Mutating a minibinder against a bacterial acyl-CoA thioester hydrolase

The target was a bacterial acyl-CoA thioester hydrolase, a type of enzyme that cleaves acyl groups from coenzyme A. All structures and binding effects described here were computed, and none were measured.

Target sequence: MDEAKHKHIHRCTCRVLYGDTDAAGIVYNANYLRYFEIGRTELMREWVCSYRDIERMGIVLPVTECYTRFKAPAFYDDLLVIETTVSELKKLTCRFNYRICRHDPEAERLQLLVKGYSVHASVTREGKLTPLPVDIVEKLQSVLS

Starting minibinder, 63 residues: GASPFDLEIRFRFEYDEDSGSGEPKRAHVTVVLPGSKRLESYDAPADFAAAFAVFLEVLARFR

Computed backbone of the complex, before any changes:
Amino acid sequence: MDEAKHKHIHRCTCRVLYGDTDAAGIVYNANYLRYFEIGRTELMREWVCSYRDIERMGIVLPVTECYTRFKAPAFYDDLLVIETTVSELKKLTCRFNYRICRHDPEAERLQLLVKGYSVHASVTREGKLTPLPVDIVEKLQSVLS
Amino acid sequence: GASPFDLEIRFRFEYDEDSGSGEPKRAHVTVVLPGSKRLESYDAPADFAAAFAVFLEVLARFR
Repeated sequence: MDEAKHKHIHRCTCRVLYGDTDAAGIVYNANYLRYFEIGRTELMREWVCSYRDIERMGIVLPVTECYTRFKAPAFYDDLLVIETTVSELKKLTCRFNYRICRHDPEAERLQLLVKGYSVHASVTREGKLTPLPVDIVEKLQSVLS
Repeated sequence: GASPFDLEIRFRFEYDEDSGSGEPKRAHVTVVLPGSKRLESYDAPADFAAAFAVFLEVLARFR
């Protein structure tokens, strides 16, 4: 029997703090990039290995592309659910997709606020492109969505 | 400061096809306004930290 294709969506939560917002309680657009970073950092820690461990191998993963579409604002004290996927894996790059949603506890639903993606290149500390180690590539492949 | 509604913004490096080093040639920041699809583009240095700083600077203009 064929296994159904399983989509690997990583989820973590974040409470919007005053420090994230302007005087009206609206999250500054740049902070959504920080929420993306939280999502991919925890995805990598849980499913692959931490960025700290990758850096100890002499590899850094700088952002080479970042896309953000702002559909609705987040407000102070919102509970955000950060949904992150690994959407593309190439020899020298990987791509994460993001959805930042507001959790409505009464409706048990998520409202999409912001979506986007980031692409990261694998480079040495000297700036030279280098493939990720095979075991890391295998783990990323196993959660590819 | 209210956050923009239905705004798209993109940051991307442009590479030399033959360099082999993977070092970017330049970076582009593109803003696309919904509806009109009007495109605004900004050049940025071929340095990851400096280019990302330009991206954040452009993003702040739409807050």

The site centred on a target strand running from Thr64 to Phe70, with Tyr28, Asn29, Ala30 and Leu33 nearby. The binder's first strand paired with that strand through backbone hydrogen bonds, while its helix laid Phe55 and Leu59 against target Leu33 and its neighbours. Each mutant was made from the current lead, initially this starting binder.

The first mutant, Arg10→Trp, Phe11→Asn, Ser21→Pro and Phe48→Met, was predicted to perform worse than the lead. It had no reliable binding pose. Binder Arg10 had formed a salt bridge with target Glu65, and Phe11 had covered target Val63 through Cys66. Losing either could have mattered, as could the other mutations.

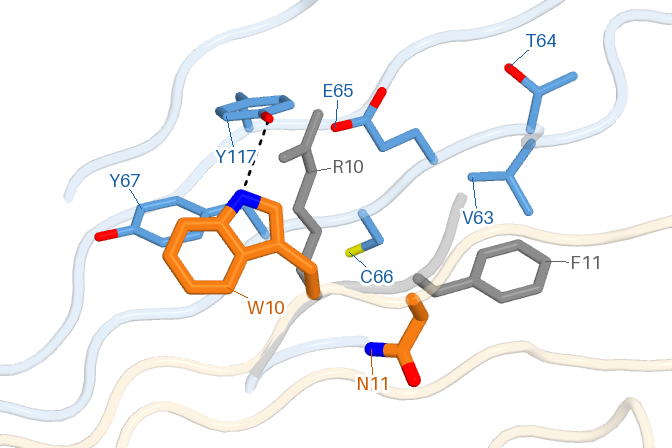
Phe11→Asn and Arg10→Trp beside target Val63 through Tyr67, with old side chains gray, new ones orange and target residues blue. The close-ups each come from a single predicted structure, whose polar contacts are dashed; some don't hold up in repeat predictions, and the text doesn't count them.

Phe13→Ala was about neutral for predicted affinity. Alanine kept both the backbone hydrogen bond and the packing with target Thr64, suggesting that the ring added little. The lead stayed unchanged.

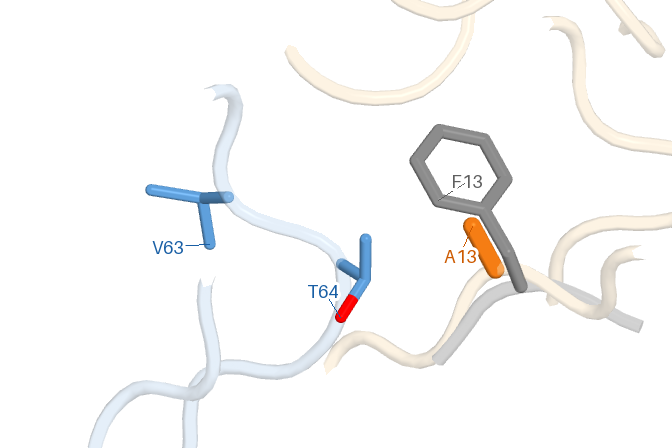
Phe13→Ala beside target Val63 and Thr64.

In silico, Glu8→Asp with Ile9→Glu lowered affinity sharply, and no dependable complex emerged. Binder Glu8 had bonded to target Tyr67 and Arg69, while Ile9 lay against target Phe70. Aspartate may have been too short, and glutamate probably suited an aromatic neighbour poorly.

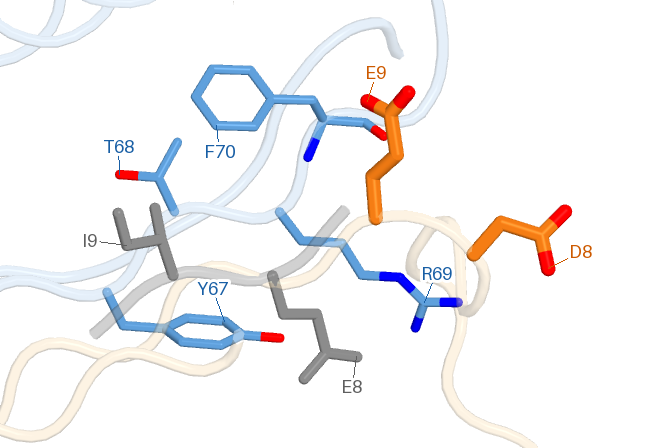
Glu8→Asp and Ile9→Glu, laid onto the earlier pose, beside target Tyr67 through Phe70.

Leu7→Tyr with Arg10→Tyr left predicted affinity about the same and was not kept. Binder Tyr7 still lay against target Phe70 and added a hydrogen bond to Asn29. Binder Tyr10 stayed on target Tyr67 but gave up the salt bridge to Glu65, so gain and loss may have cancelled.

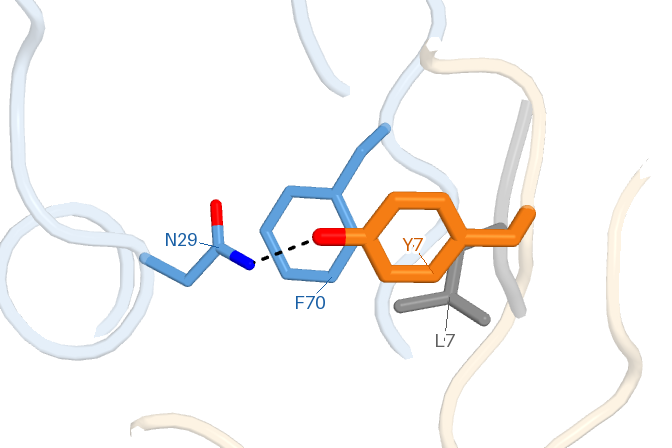
Leu7→Tyr beside target Asn29 and Phe70.

Ile9→Asn alone gave a far worse predicted binder, which could not be placed with confidence. Even an uncharged polar residue was a poor replacement, suggesting that target Phe70 needed a hydrophobic partner here.

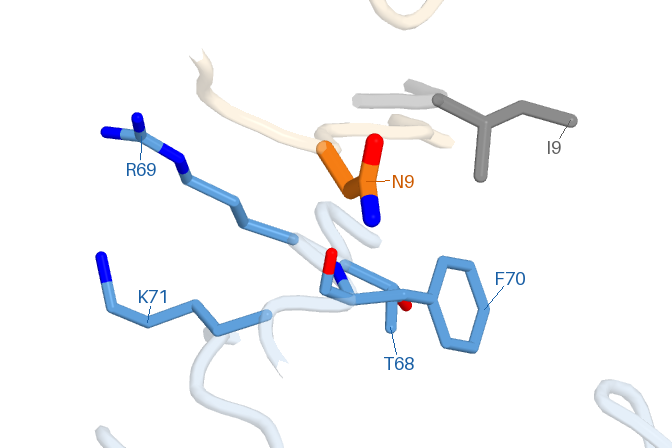
Ile9→Asn, laid onto the earlier pose, beside target Thr68 through Lys71.

Phe55→Glu meant a loss in predicted binding and left the pose uncertain. The ring had rested on target Leu33 and Cys66, a nonpolar patch where burying a carboxylate would probably be costly.

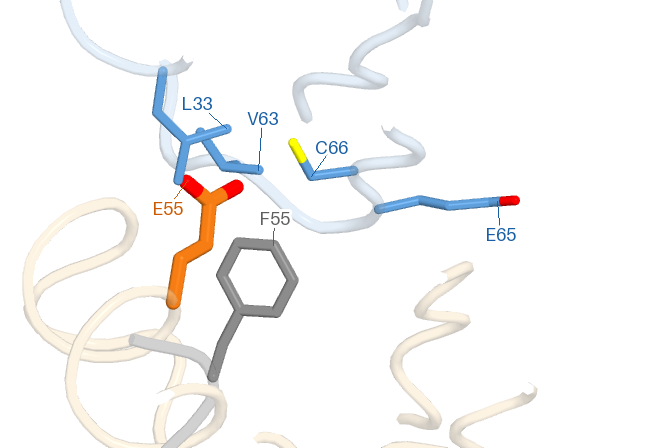
Phe55→Glu, laid onto the earlier pose, beside target Leu33 and Cys66.

The Arg63→Gln mutant was predicted to perform better and became the current lead. Arginine had hydrogen-bonded to target Tyr28. Glutamine still leaned on that ring but bonded instead to the target backbone at Val27 and Asn29, which may have suited its shorter, neutral amide. Binder Phe52 also gained contact with target Leu33.

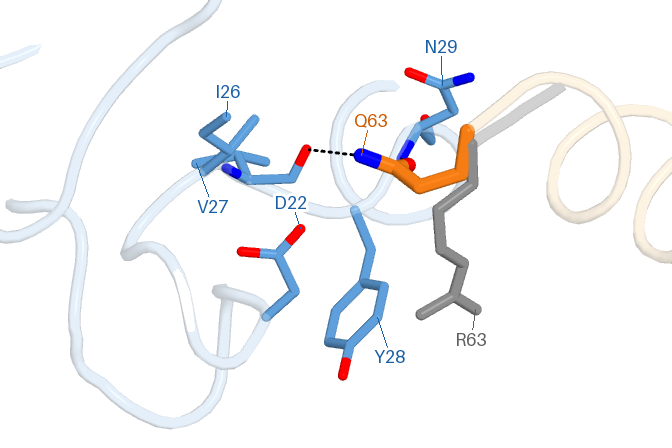
Arg63→Gln beside target Val27, Tyr28 and Asn29.

Phe5→His, Gly22→Pro, Thr30→Glu and Pro34→Asn were together about neutral for computed affinity and were dropped. Binder position 5 lost its packing on target Pro73, while Pro22 settled against target Gly127 through Leu129, perhaps in compensation. Binder Gln63 lost its bond to target Val27, and the other mutated positions made no lasting contact.

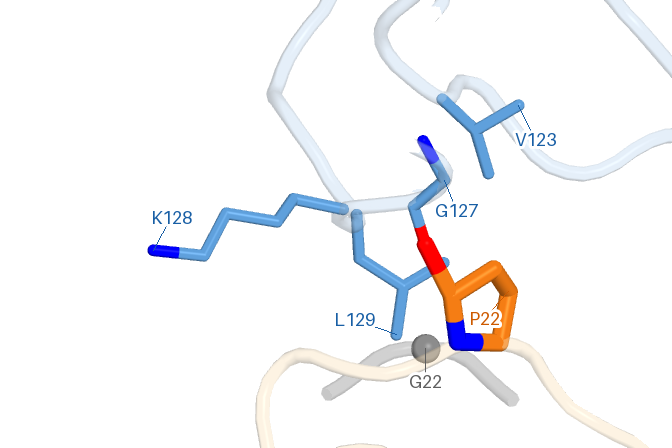
Gly22→Pro beside target Gly127, Lys128 and Leu129.

Leu56→Phe with Leu59→Lys was expected to lower affinity greatly, and no convincing pose was found. Binder Leu59 had nestled among target Asn29, Ala30, Leu33 and Phe70, a largely nonpolar setting that lysine would probably fit badly. The bulkier residue at 56 may also have crowded the interface.

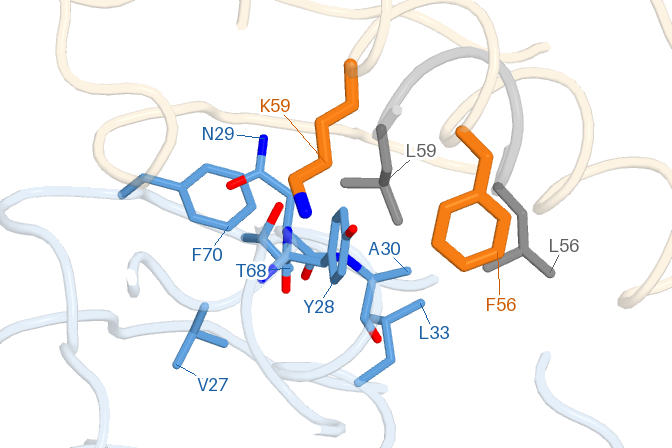
Leu59→Lys and Leu56→Phe, laid onto the earlier pose, beside target Asn29, Ala30, Leu33 and Phe70.

Arg10→Leu with Phe11→Leu boosted predicted affinity, and both were carried forward. Binder Leu10 packed against target Glu65 and Tyr67, giving up a hydrogen bond that arginine had by then made to target Tyr117. Binder Leu11 kept the backbone bond to target Cys66 but lost the ring's packing. Other packing also fell away, so the contacts did not readily explain the gain.

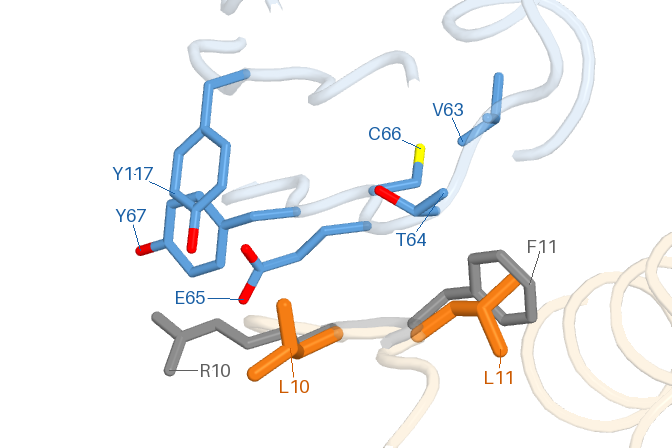
Arg10→Leu and Phe11→Leu beside target Val63 through Tyr67 and Tyr117.

Ser21→Phe with Phe55→Ile made a far worse binder in the prediction. The new ring at 21 reached target Thr64, Ala121 and Leu129, but binder Ile55 lost hold of target Leu33, and Gln63 lost its bond to target Asn29. Extra loop packing apparently could not make up for those losses.

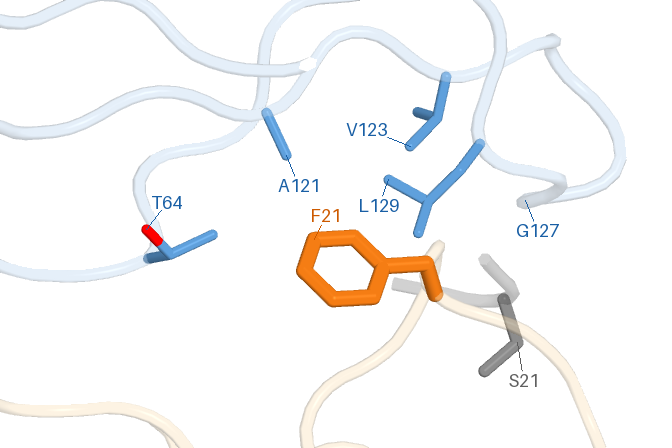
Ser21→Phe beside target Thr64, Ala121 and Leu129, with the old binder laid onto the new pose.

Leu7→Ile brought a loss in modelled binding. The backbone bond to target Phe70 survived, but the side chain no longer packed there, although binder Ile9 and Leu59 gained contacts. Leucine and tyrosine had both reached that ring, so isoleucine's branching next to the backbone may have been the problem.

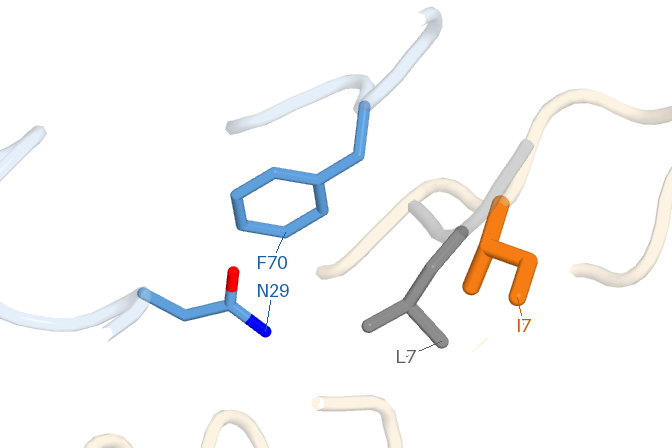
Leu7→Ile beside target Asn29 and Phe70.

The mutant with Val29→Ile and Lys37→Val was predicted to perform worse than the lead. It removed a positive charge near target Arg69, seemingly a helpful step, yet binder Phe5 slipped off target Pro73 and Asp6 lost its backbone bond to target Phe70. Neither new residue steadily touched the target, which suggested an indirect effect through the binder's fold.

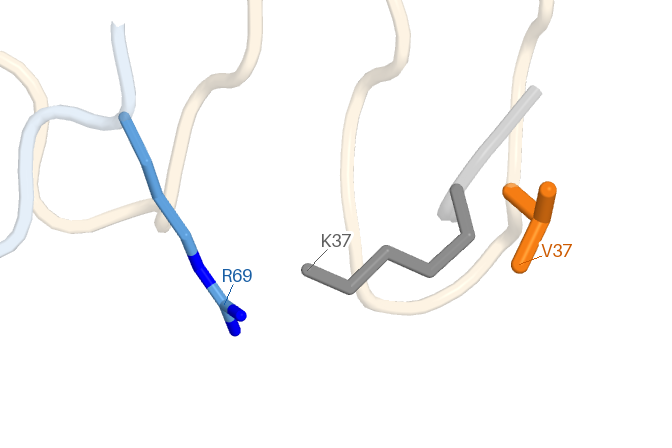
Lys37→Val beside target Arg69.

Ser3→Gln, Asp6→Glu, Phe13→Trp and Phe62→Ala greatly reduced predicted affinity, leaving no trustworthy pose. Lengthening binder Asp6 might have disturbed its salt bridge with target Arg69, and tryptophan might have crowded target Thr64, but no single cause was isolated.

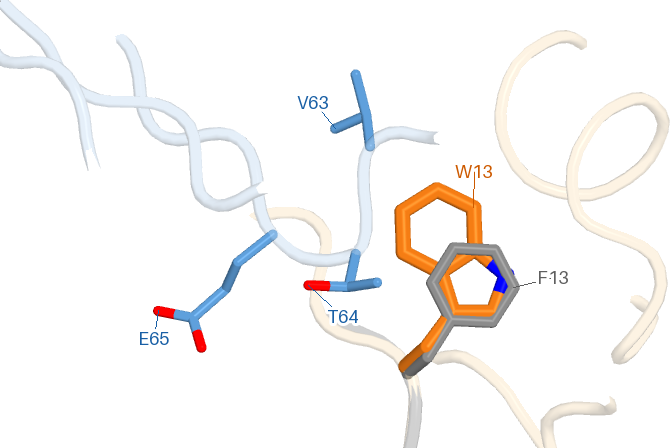
Phe13→Trp beside target Val63, Thr64 and Glu65.

In silico, Pro4→Tyr, Phe52→Tyr, Leu59→Val and Phe62→Tyr raised affinity, giving a new lead. Binder position 52 moved from target Leu33 to Val63, while Val59 and Leu56 picked up target Leu33. Binder Val59 lacked leucine's contact with target Phe70, which Ile9 regained. The backbone of binder Tyr62 bonded to target Asn29, Tyr4 made no steady contact, and Phe13 lost its backbone bond to target Thr64. The gain may have come from the helix repacking as a whole.

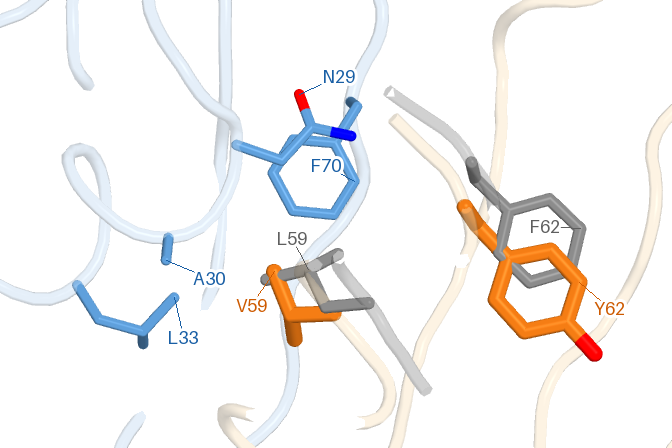
Leu59→Val and Phe62→Tyr beside target Asn29, Ala30, Leu33 and Phe70.

Phe13→Ala with Ala46→Pro produced a large gain in predicted binding and became the current lead. Binder Ala13 restored the backbone bond to target Thr64, Tyr15 gained packing on target Thr64 and Leu129, and Glu17 reached target Leu92. Binder Pro46 had no stable contact but may have stiffened its loop. Since Phe13→Ala had been neutral earlier, the gain could have depended on the proline, the intervening mutations or both.

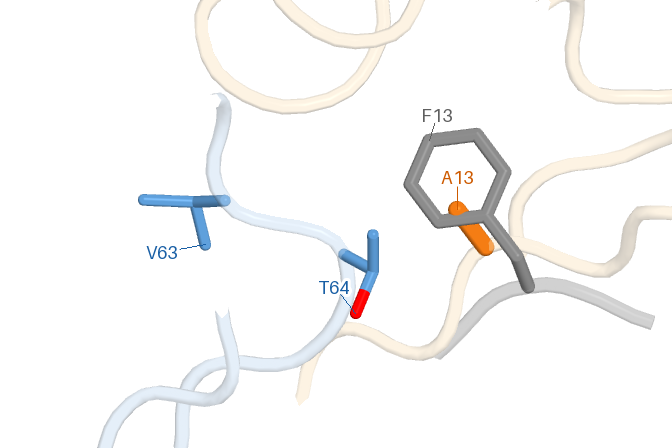
Phe13→Ala beside target Val63 and Thr64.

The mutant with Ser21→Arg and Gly22→Pro was predicted to perform far worse. Arginine, like serine, only grazed the target. Proline, which has no backbone NH, replaced glycine's hydrogen bond to target Gly127 with simple packing. That bond had been absent when Gly22→Pro appeared in a neutral mutant, which might explain the difference, though arginine could also have contributed.

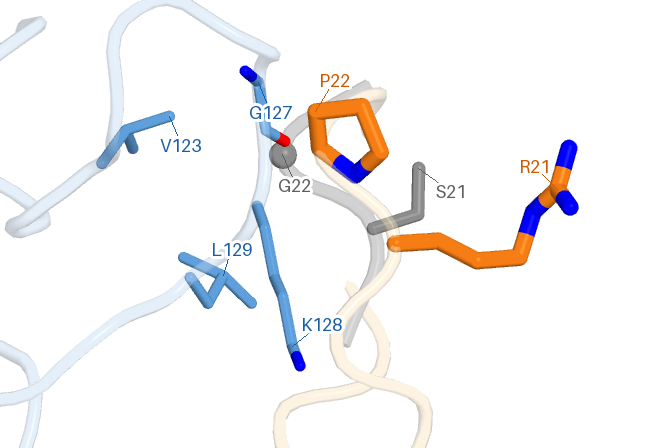
Gly22→Pro and Ser21→Arg beside target Gly127, Lys128 and Leu129.

Glu17→Leu with Phe55→Leu severely compromised predicted affinity. Binder Leu17 still touched target Leu92, and Leu55 still touched target Leu33 and Cys66, although binder Tyr52 lost contact with that cysteine. These modest changes did not explain so large a drop.

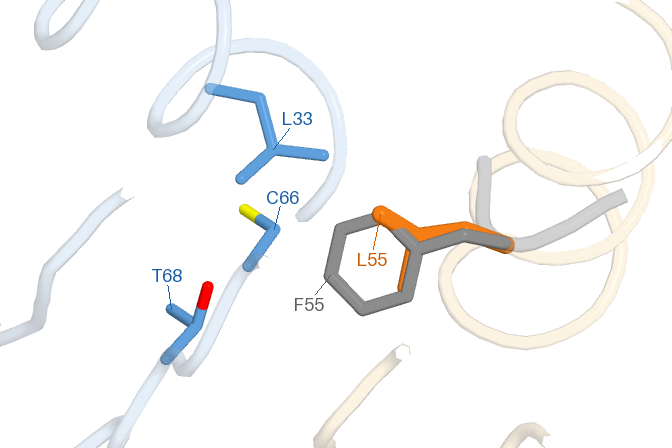
Phe55→Leu beside target Leu33, Cys66 and Thr68.

The best design overall was the lead that emerged from Phe13→Ala and Ala46→Pro. It also carried Pro4→Tyr, Arg10→Leu, Phe11→Leu, Phe52→Tyr, Leu59→Val, Phe62→Tyr and Arg63→Gln. It was predicted to bind far better than the start, with a confidently modelled interface.

Final sequence: GASYFDLEILLRAEYDEDSGSGEPKRAHVTVVLPGSKRLESYDAPPDFAAAYAVFLEVVARYQ

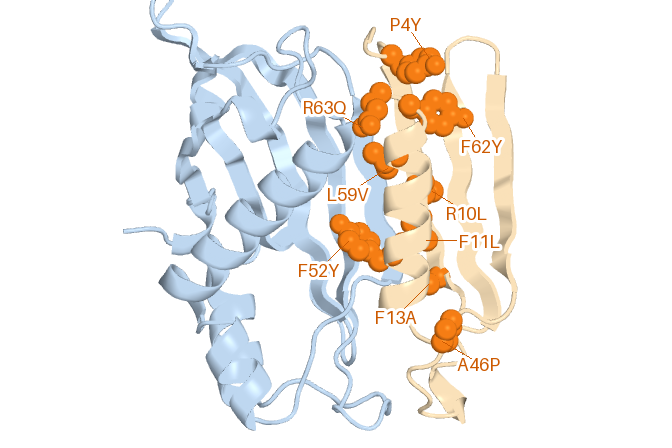
The final complex, with the target pale blue, the binder pale orange and side chains that differ from the start as orange spheres.

The predictions favored a binder strand whose backbone paired with target Thr64, Cys66, Thr68 and Phe70. Along it, they favored Leu7 and Ile9 against target Phe70, acidic residues at 6 and 8 near target Arg69, leucines at 10 and 11, and a small residue at 13 when combined with Pro46. In the following loop, binder Tyr15 covered target Leu129, and glycines at 20 and 22 bonded to the target backbone.

On the binder's helix and tail, the predictions favored Phe55 over target Leu33 and Cys66, Tyr52 beside target Val63, a compact hydrophobic residue at 59 and glutamine at 63. They argued against polar or charged residues at binder positions 9 and 55, probably also at 11 and 59, and against isoleucine at 7. Even hydrophobic replacements for Phe55 looked risky, as did proline at 22 once that backbone was bonded to the target, although these were only tried alongside other mutations.